Mutations in a nanobody modelled against a Reichenbachiella DUF1697 domain-containing protein

Target, the DUF1697 domain-containing protein from Reichenbachiella: MKKYVALLRGINVSGQKKIKMAELKAALEAAGLQAVQTYIQSGNVVFESEQSAAACSTCIEQVIREQWAYEVPTLVVEQERLPGIISDNPYVERGEETRKLYFCFLYEQPSSDRIQVLADADLKGDEYVLRGDVLYLCYHQGAGKTKMDNKFVESKLQVSATSRNWNTTCKLSEM

Starting nanobody, numbered sequentially along the chain: DVQLQASGGGSVQAGGSLRLSCVASQNLSSLNEMGWYRQVPGSQRERVALIFRKFAISAGSVEGRFTISRDNAKNSIYLQMNNLKPEDSAVYYCRAAGSSQYWGQGTQVTVSS

Computed backbone of the complex, before any changes:
């Protein structure tokens, strides 16, 4: 039995892909996920399963497709990865305000050519560091003004990605 | 309104250690963020350590020599400073934050070569 975090991409945004968290919890429990907890409307789920992360991701995506007819890319990671990811954040180590910090979780490793495309882009003073499958983001202009939003990162890297802010990521690591 | 009282500063030779304490006037359990900052005259305050929820993180600038901790039963946060260097000389301030933020008055640390 492993403890996992599922990050749903792009639900409950601007009135699109509306999913009530209580209904999501019930649907996931009915599908066999154990000890399901949700956190805020952006689709953060903590749960337990004996299945692999990939199998859990497929299961969650199927449940959502069957119940809501939405295609919602879902990243599942072991919860135990989060403390190291949080502690390794280079911008918190540099003293940046935590409100500027986001974690962009990549669904797969981008090719070196696509990494260079992002490296060459004009980020208007916002910063990132890629470590493994996590892009550490620092929004000096604030998240509402950043050019480097999730769609921008996905278009440059040509992989799916889901971002969460510092506060949410820390909370998910403790649930 | 939370008041923070910092203490534990003083003079020490390079390579030495100090432990700073910061005691709150009220229970800190509702505040998610605690930190230690330092300031030399003419510079902005620099964060040297942060606790956010259960995560204690030292700034890269202190090269792993400082450890922040919290004792909720004593309404206190601490900074253990080891292998001190002359460039660590500064006024050290504690901070606690949640929906509001609170600062201590500071305690002077002076490291002699």

All structures and binding outcomes were computed, and none was checked by experiment.

Step 1. Isoleucine in place of Phe52 and tyrosine in place of Phe55, both in the binder's CDR2, were predicted to weaken binding greatly relative to the starting design, the first reference. Phe52 had rested against target Trp166, Asn167 and Cys170, and Phe55 against target Pro83, Ile86 and Cys170. The variant had no reliable bound position. Losing one ring or adding a hydroxyl to the other could have spoiled this largely nonpolar contact.

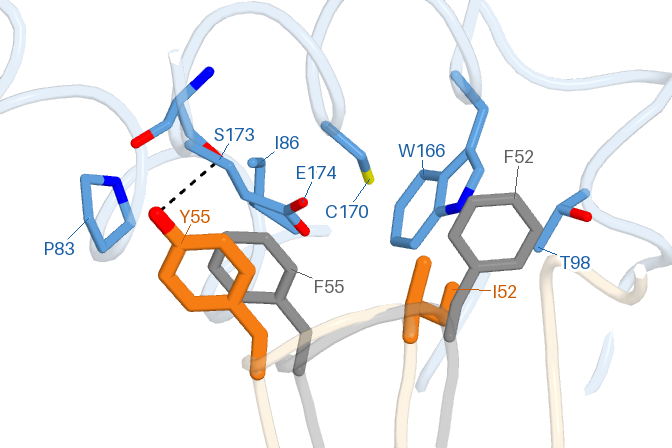
Tyrosine in place of Phe55 and isoleucine in place of Phe52 near target Ile86, Trp166 and Cys170, with old side chains gray, new ones orange and target residues blue. Throughout, dashed lines are the polar contacts of just the one model drawn; only those that persist from model to model count as bonds in the text.

Step 2. With leucine in place of Phe55 and arginine in place of Ile57, computed binding went down sharply. Ile57, also in CDR2, had lain against target Val92 and Trp166, hydrophobic neighbours that would poorly accommodate a charge. However, the complex could not be modelled with confidence, and neither mutation could be singled out.

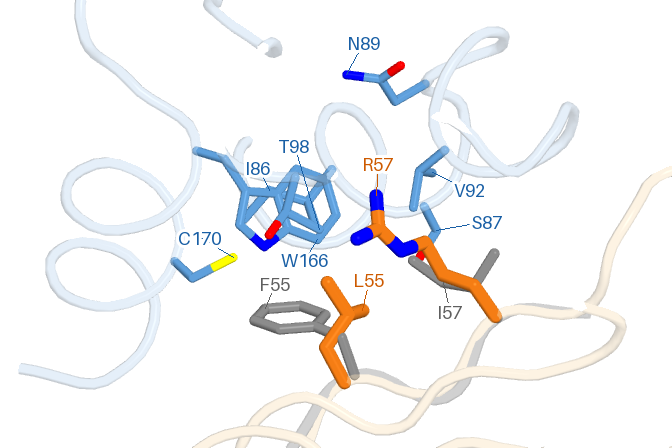
Leucine in place of Phe55 and arginine in place of Ile57, overlaid on the reference pose near target Ile86, Val92 and Trp166.

Step 3. Leucine in place of Phe55, alone, was predicted to be very harmful. No dependable pose remained. Leucine is hydrophobic but probably could not cover target Pro83, Ile86 and Cys170 as the broad phenyl ring had. This mutation was enough to account for step 2, leaving the effect of Arg57 unknown.

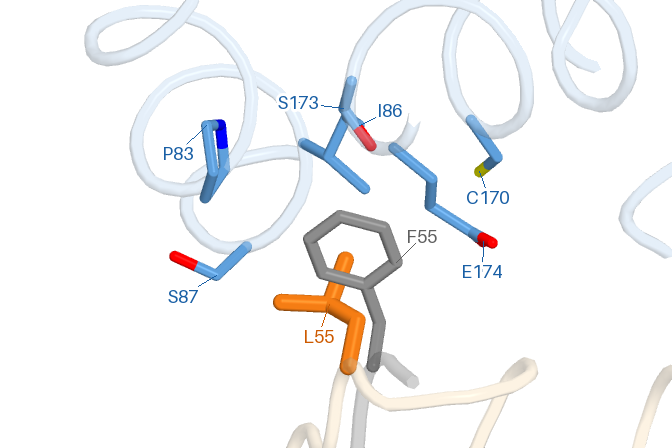
Leucine in place of Phe55 near target Pro83, Ile86 and Cys170.

Step 4. Leucine in place of Glu33 and histidine in place of Phe52 were predicted to destabilize the complex severely. Glu33, in CDR1, had only grazed target Thr98, whereas Phe52 had been seated against target Trp166, Asn167 and Cys170. A smaller, more polar ring may have fitted less well there, although the pose was uncertain and the mutations were not separated.

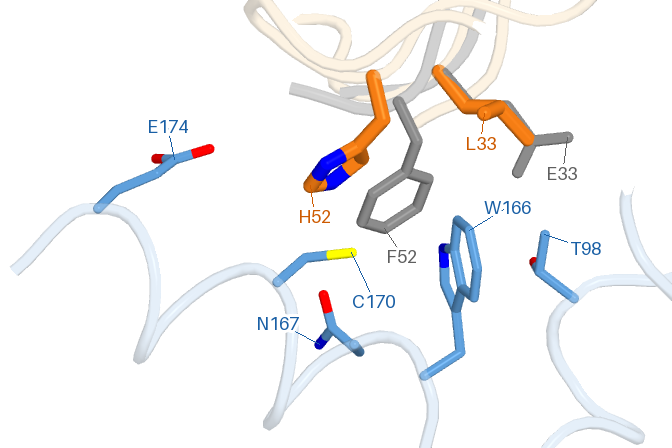
Histidine in place of Phe52 and leucine in place of Glu33, overlaid on the reference pose near target Thr98, Trp166 and Cys170.

Step 5. A variant with valine in place of Arg53 and tyrosine in place of Ile57 was predicted to bind much more weakly. Arg53, in CDR2, had touched target Cys170 and formed a salt bridge with Glu174, while lying near the like-charged Lys171. Valine may have been too short for this surface, or tyrosine too bulky beside target Val92 and Trp166; no trustworthy pose was available to decide.

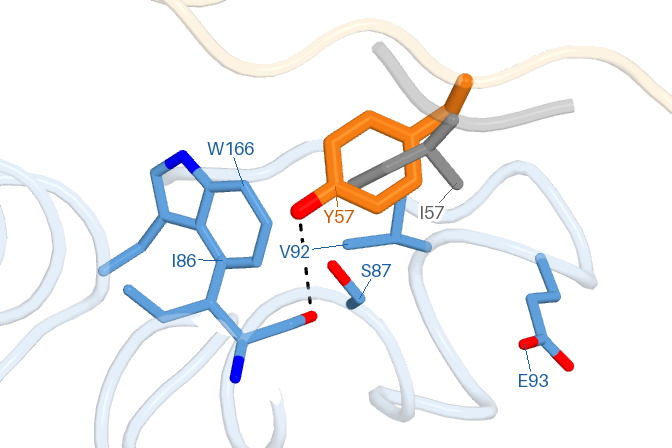
Tyrosine in place of Ile57 near target Val92 and Trp166.

Step 6. Computed binding fell steeply with tryptophan in place of Arg53. The binder could no longer be placed reliably. Tryptophan cannot form the salt bridge to target Glu174, and its rigid bulk may have been hard to fit against the helix bearing Cys170 and Lys171.

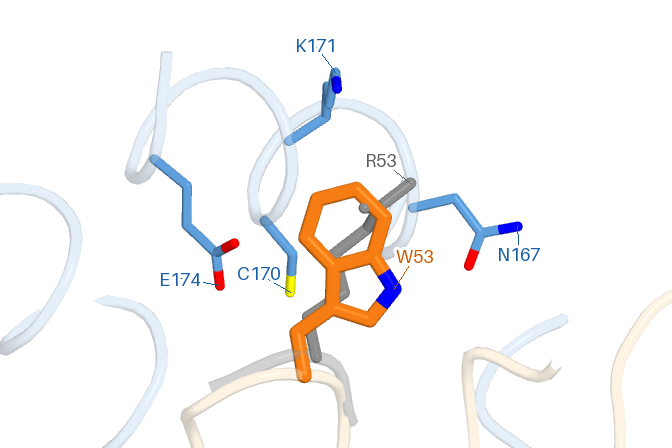
Tryptophan in place of Arg53 near target Cys170, Lys171 and Glu174.

Step 7. Tyrosine in place of Phe52 and leucine in place of Arg53 were predicted to strengthen binding. Tyr52 kept the ring's contacts with target Trp166, Asn167 and Cys170 and added a hydrogen bond to Asn167. Leu53 stayed against target Cys170, giving up the salt bridge to Glu174 but also removing the positive charge near Lys171. The salt bridge thus appeared dispensable, though neither mutation could be credited alone. This variant became the reference.

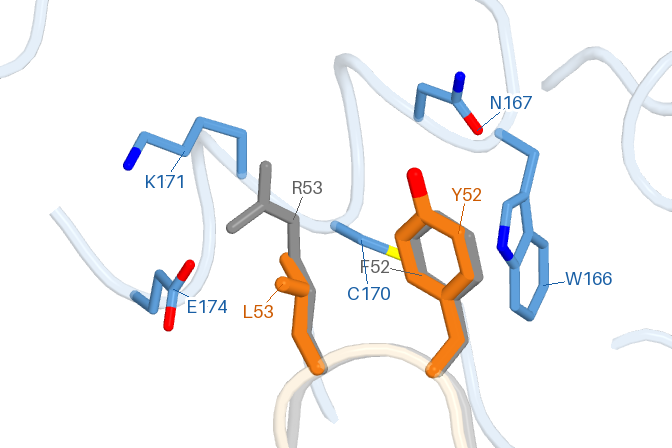
Tyrosine in place of Phe52 and leucine in place of Arg53 near target Asn167, Cys170, Lys171 and Glu174.

Step 8. Phenylalanine in place of Leu50 and threonine in place of Leu53 were predicted to be strongly harmful. Leu50, in CDR2, had just reached target Val92, Thr98 and Trp166, and a ring may have crowded that space. Threonine also offered target Cys170 less nonpolar surface than leucine. The model settled on no clear pose, so both explanations remained tentative.

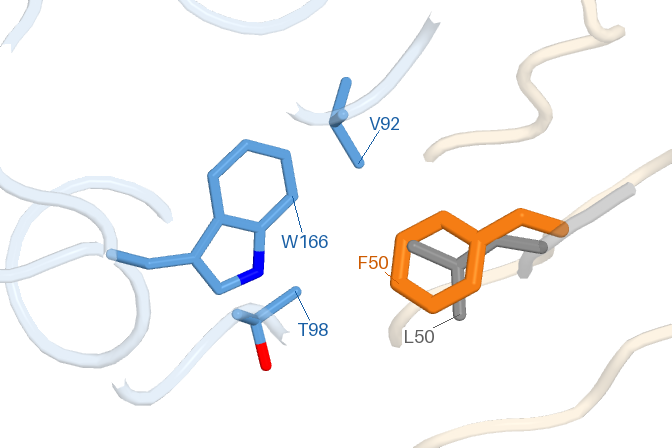
Phenylalanine in place of Leu50 near target Val92, Thr98 and Trp166.

Step 9. Glutamine in place of Glu33, with tryptophan in place of Phe55, was predicted to weaken binding greatly. In the reference, Glu33 was hydrogen-bonded to target Thr98, and Phe55 sat among target Pro83, Ile86, Cys170 and Ser173. Glutamine can still form hydrogen bonds, making an oversized tryptophan the likelier cause, but the pair was not separated and its pose was unreliable.

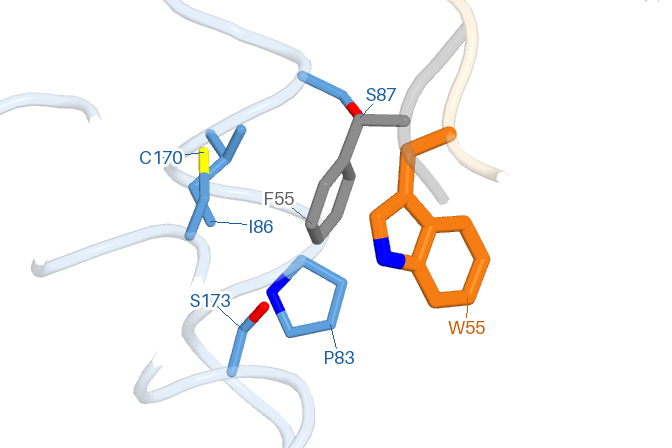
Tryptophan in place of Phe55, overlaid on the reference pose near target Pro83, Ile86, Cys170 and Ser173.

Step 10. With alanine in place of Leu50 and methionine in place of Tyr52, the complex was predicted to be heavily destabilized. No convincing bound arrangement emerged. Methionine lacked the ring that had met target Trp166 and Cys170 and the hydroxyl that had bonded to Asn167. Alanine may also have left a gap where Leu50 had brushed the target.

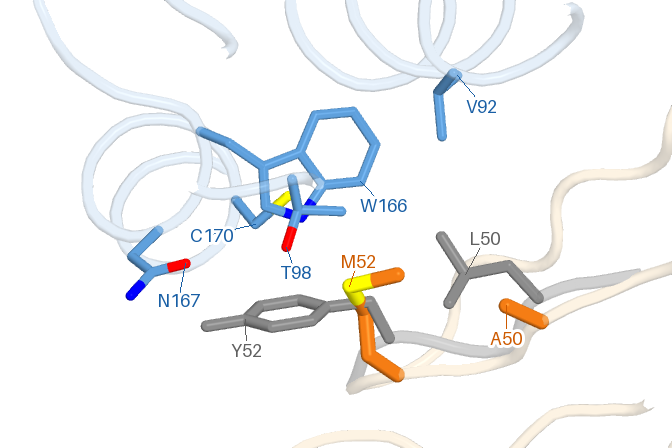
Methionine in place of Tyr52 and alanine in place of Leu50, overlaid on the reference pose near target Val92, Trp166 and Asn167.

Step 11. Computed binding went up with methionine in place of Ala97, in the binder's CDR3. Neither side chain touched the target consistently, so direct contact did not explain the gain. Elsewhere, binder Arg95 formed a salt bridge with the target's loop residue Glu97, which also came near the like-charged binder Glu33. Methionine may have acted indirectly by adjusting CDR3. It was carried into the new reference.

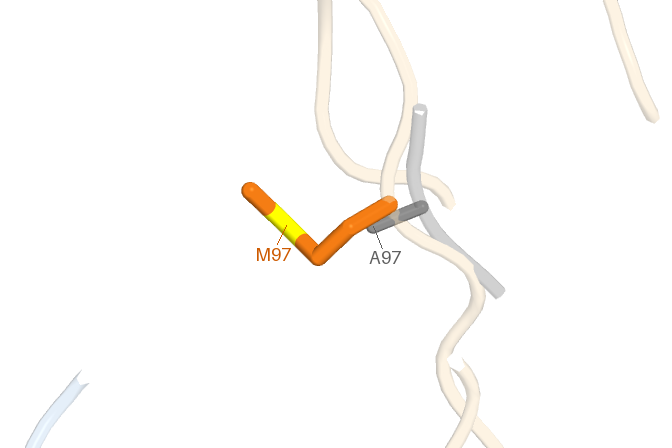
Methionine in place of Ala97, with no target residue close enough to be drawn.

Step 12. Histidine in place of Leu53 was predicted to make the nanobody bind far more weakly. Leu53 had by then lain against both target Cys170 and Glu174. His53 touched Glu174 and hydrogen-bonded to it, and binder Lys54 also came against that residue, but the contact between position 53 and Cys170 disappeared. Nonpolar packing on the cysteine seemed to be worth more than an added polar bond.

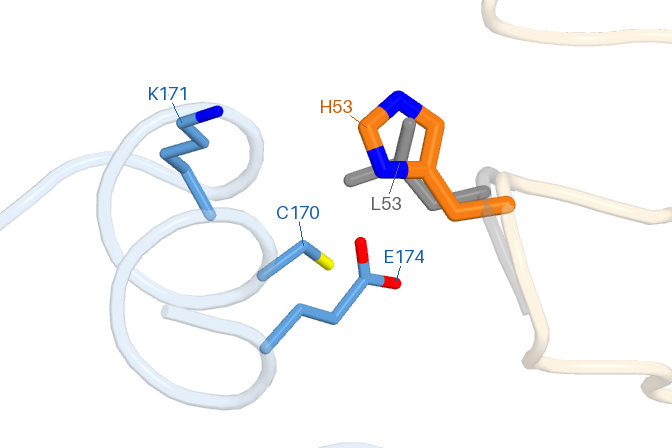
Histidine in place of Leu53 near target Cys170, Lys171 and Glu174.

Step 13. Tryptophan in place of Tyr52 and lysine in place of Arg95 were predicted to be very harmful. Both kept their chemical class, yet the binder's placement became uncertain. The larger ring may not have fitted against target Trp166, Asn167 and Cys170, or the shorter lysine may not have reproduced the salt bridge to target Glu97.

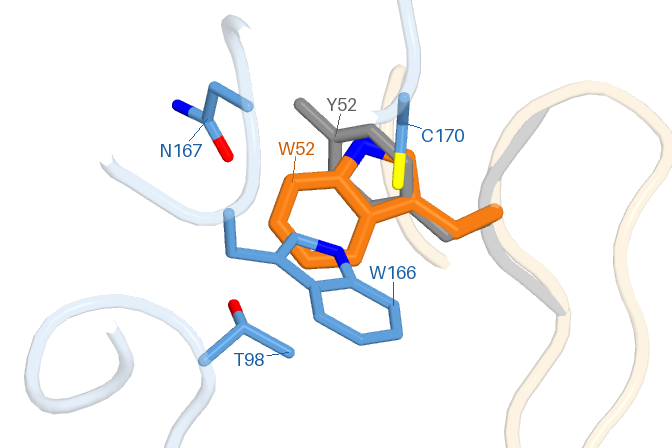
Tryptophan in place of Tyr52, overlaid on the reference pose near target Trp166, Asn167 and Cys170.

Step 14. For phenylalanine in place of both Tyr52 and Leu53, computed binding dropped sharply. No pose could be trusted. Phe52 gave up the hydrogen bond to target Asn167 but had supported a bound pose in the starting design. Suspicion therefore fell more on Phe53, another ring beside target Cys170 and Glu174, as in steps 6 and 12.

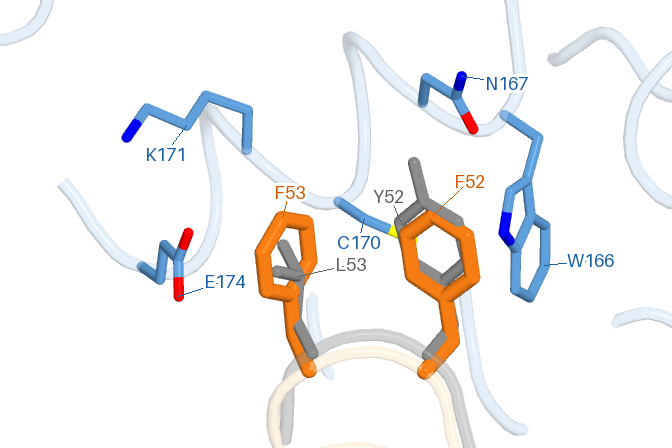
Phenylalanine in place of Tyr52 and Leu53 near target Asn167, Cys170 and Glu174.

Step 15. Histidine in place of Arg95 was predicted to weaken binding. Shorter and mostly uncharged, His95 made no lasting target contact, and the salt bridge to target Glu97 was lost. Binder Glu33 was no longer close to that glutamate either, but any relief of repulsion apparently did not compensate.

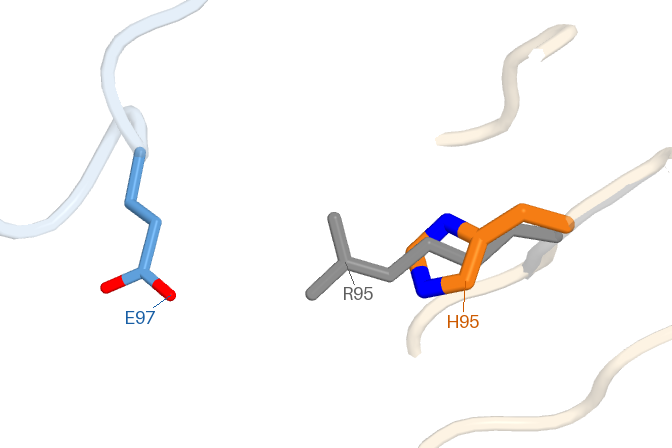
Histidine in place of Arg95 near target Glu97.

Step 16. Threonine in place of Ser29 and leucine in place of Ile57 were predicted to stabilize the complex. Position 29, in CDR1, had no persistent target contact before or after. Leu57 kept target Val92 but exchanged Trp166 for Ser87. Binder Glu33 came against target Thr98 and was no longer near Glu97, which accepted a hydrogen bond from framework Tyr37. Binder Lys54 bonded to the backbone of target Ser173, while Tyr52 lost its bond to Asn167. The gain may have reflected this wider resettling and could not be assigned to either mutation. Both entered the reference.

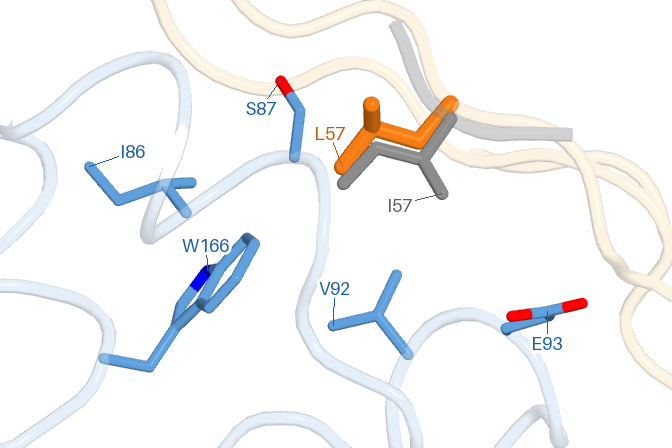
Leucine in place of Ile57 near target Ser87, Val92 and Trp166.

Step 17. Asparagine in place of both Leu53 and Leu57 was predicted to be severely harmful. Leu53 had covered target Cys170, Lys171 and Glu174, and Leu57 had met target Ser87 and Val92. Asparagine resembles leucine in shape but is polar, so the lack of a dependable pose suggested that at least one site needed hydrophobic character.

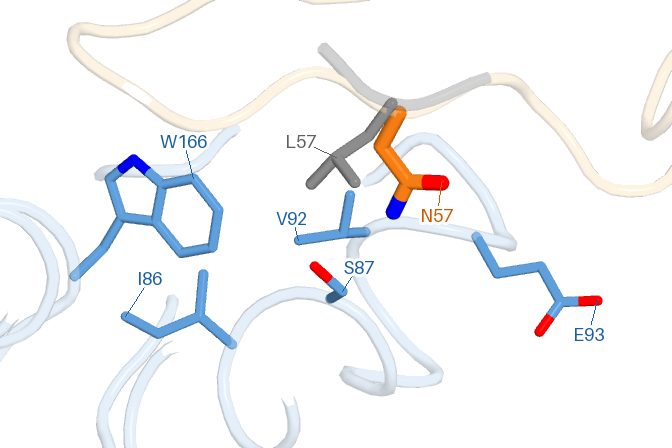
Asparagine in place of Leu57, overlaid on the reference pose near target Ser87 and Val92.

Step 18. A variant with serine in place of Tyr52 and phenylalanine in place of Leu57 was predicted to bind much more weakly. Serine removed the ring lying on target Trp166, Asn167 and Cys170, while phenylalanine added bulk beside target Ser87 and Val92. Either could have left the binder without a well-defined position.

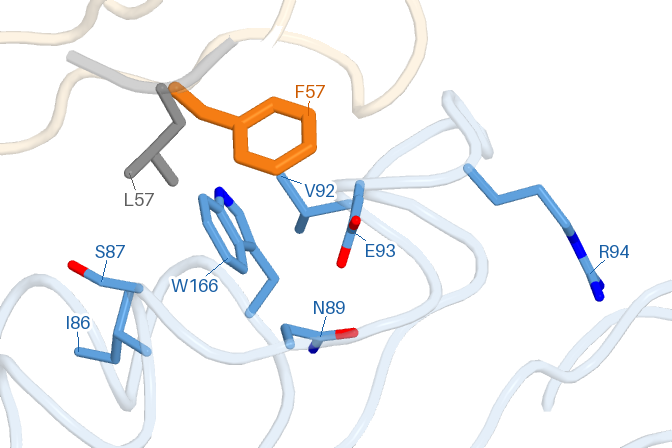
Phenylalanine in place of Leu57, overlaid on the reference pose near target Ser87, Val92 and Trp166.

The best design was that of step 16, carrying Thr29, Tyr52, Leu53, Leu57 and Met97. Its interface was modelled with confidence, and it was predicted to bind much more tightly than the starting nanobody.

Final sequence: DVQLQASGGGSVQAGGSLRLSCVASQNLTSLNEMGWYRQVPGSQRERVALIYLKFALSAGSVEGRFTISRDNAKNSIYLQMNNLKPEDSAVYYCRAMGSSQYWGQGTQVTVSS

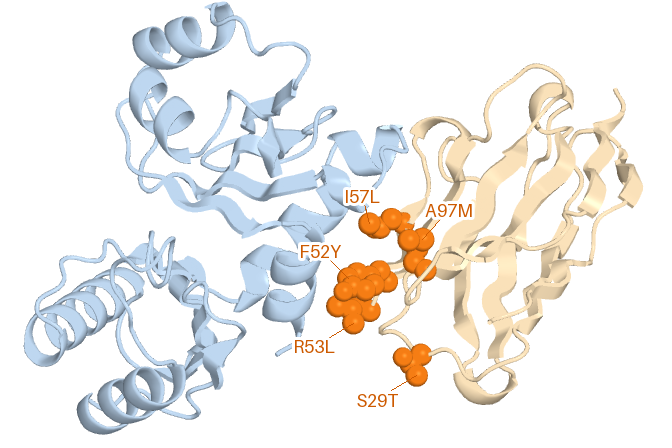
The final complex, with the target pale blue, the binder pale orange and side chains that differ from the start as orange spheres.

Overall, the predictions favored closely fitted CDR2 side chains on the target's helices. Binder position 52 suited tyrosine or phenylalanine against target Trp166, Asn167 and Cys170, with no need for a lasting hydrogen bond. Position 55 suited phenylalanine against target Pro83, Ile86 and Cys170, and leucine was no substitute. Leucine was favored at 53, on target Cys170, and at 57, beside target Ser87 and Val92, though each arrived with a second mutation.

The favored design also had polar anchors: binder Arg95 and Tyr37 to target Glu97, Glu33 to target Thr98, and Lys54 to the backbone of target Ser173. Framework Arg47 and Gly60, never mutated, bonded to the target backbone, the former at Val92 and Glu96 and the latter at Glu93. Methionine at binder position 97 was predicted to be helpful without steady contact. The predictions argued against rings at 53, a smaller side chain at 55 and histidine at 95. On the weaker evidence of paired mutations, they also disfavored resizing Leu50, other residues at 52, larger rings at 55, and polar or aromatic residues at 57.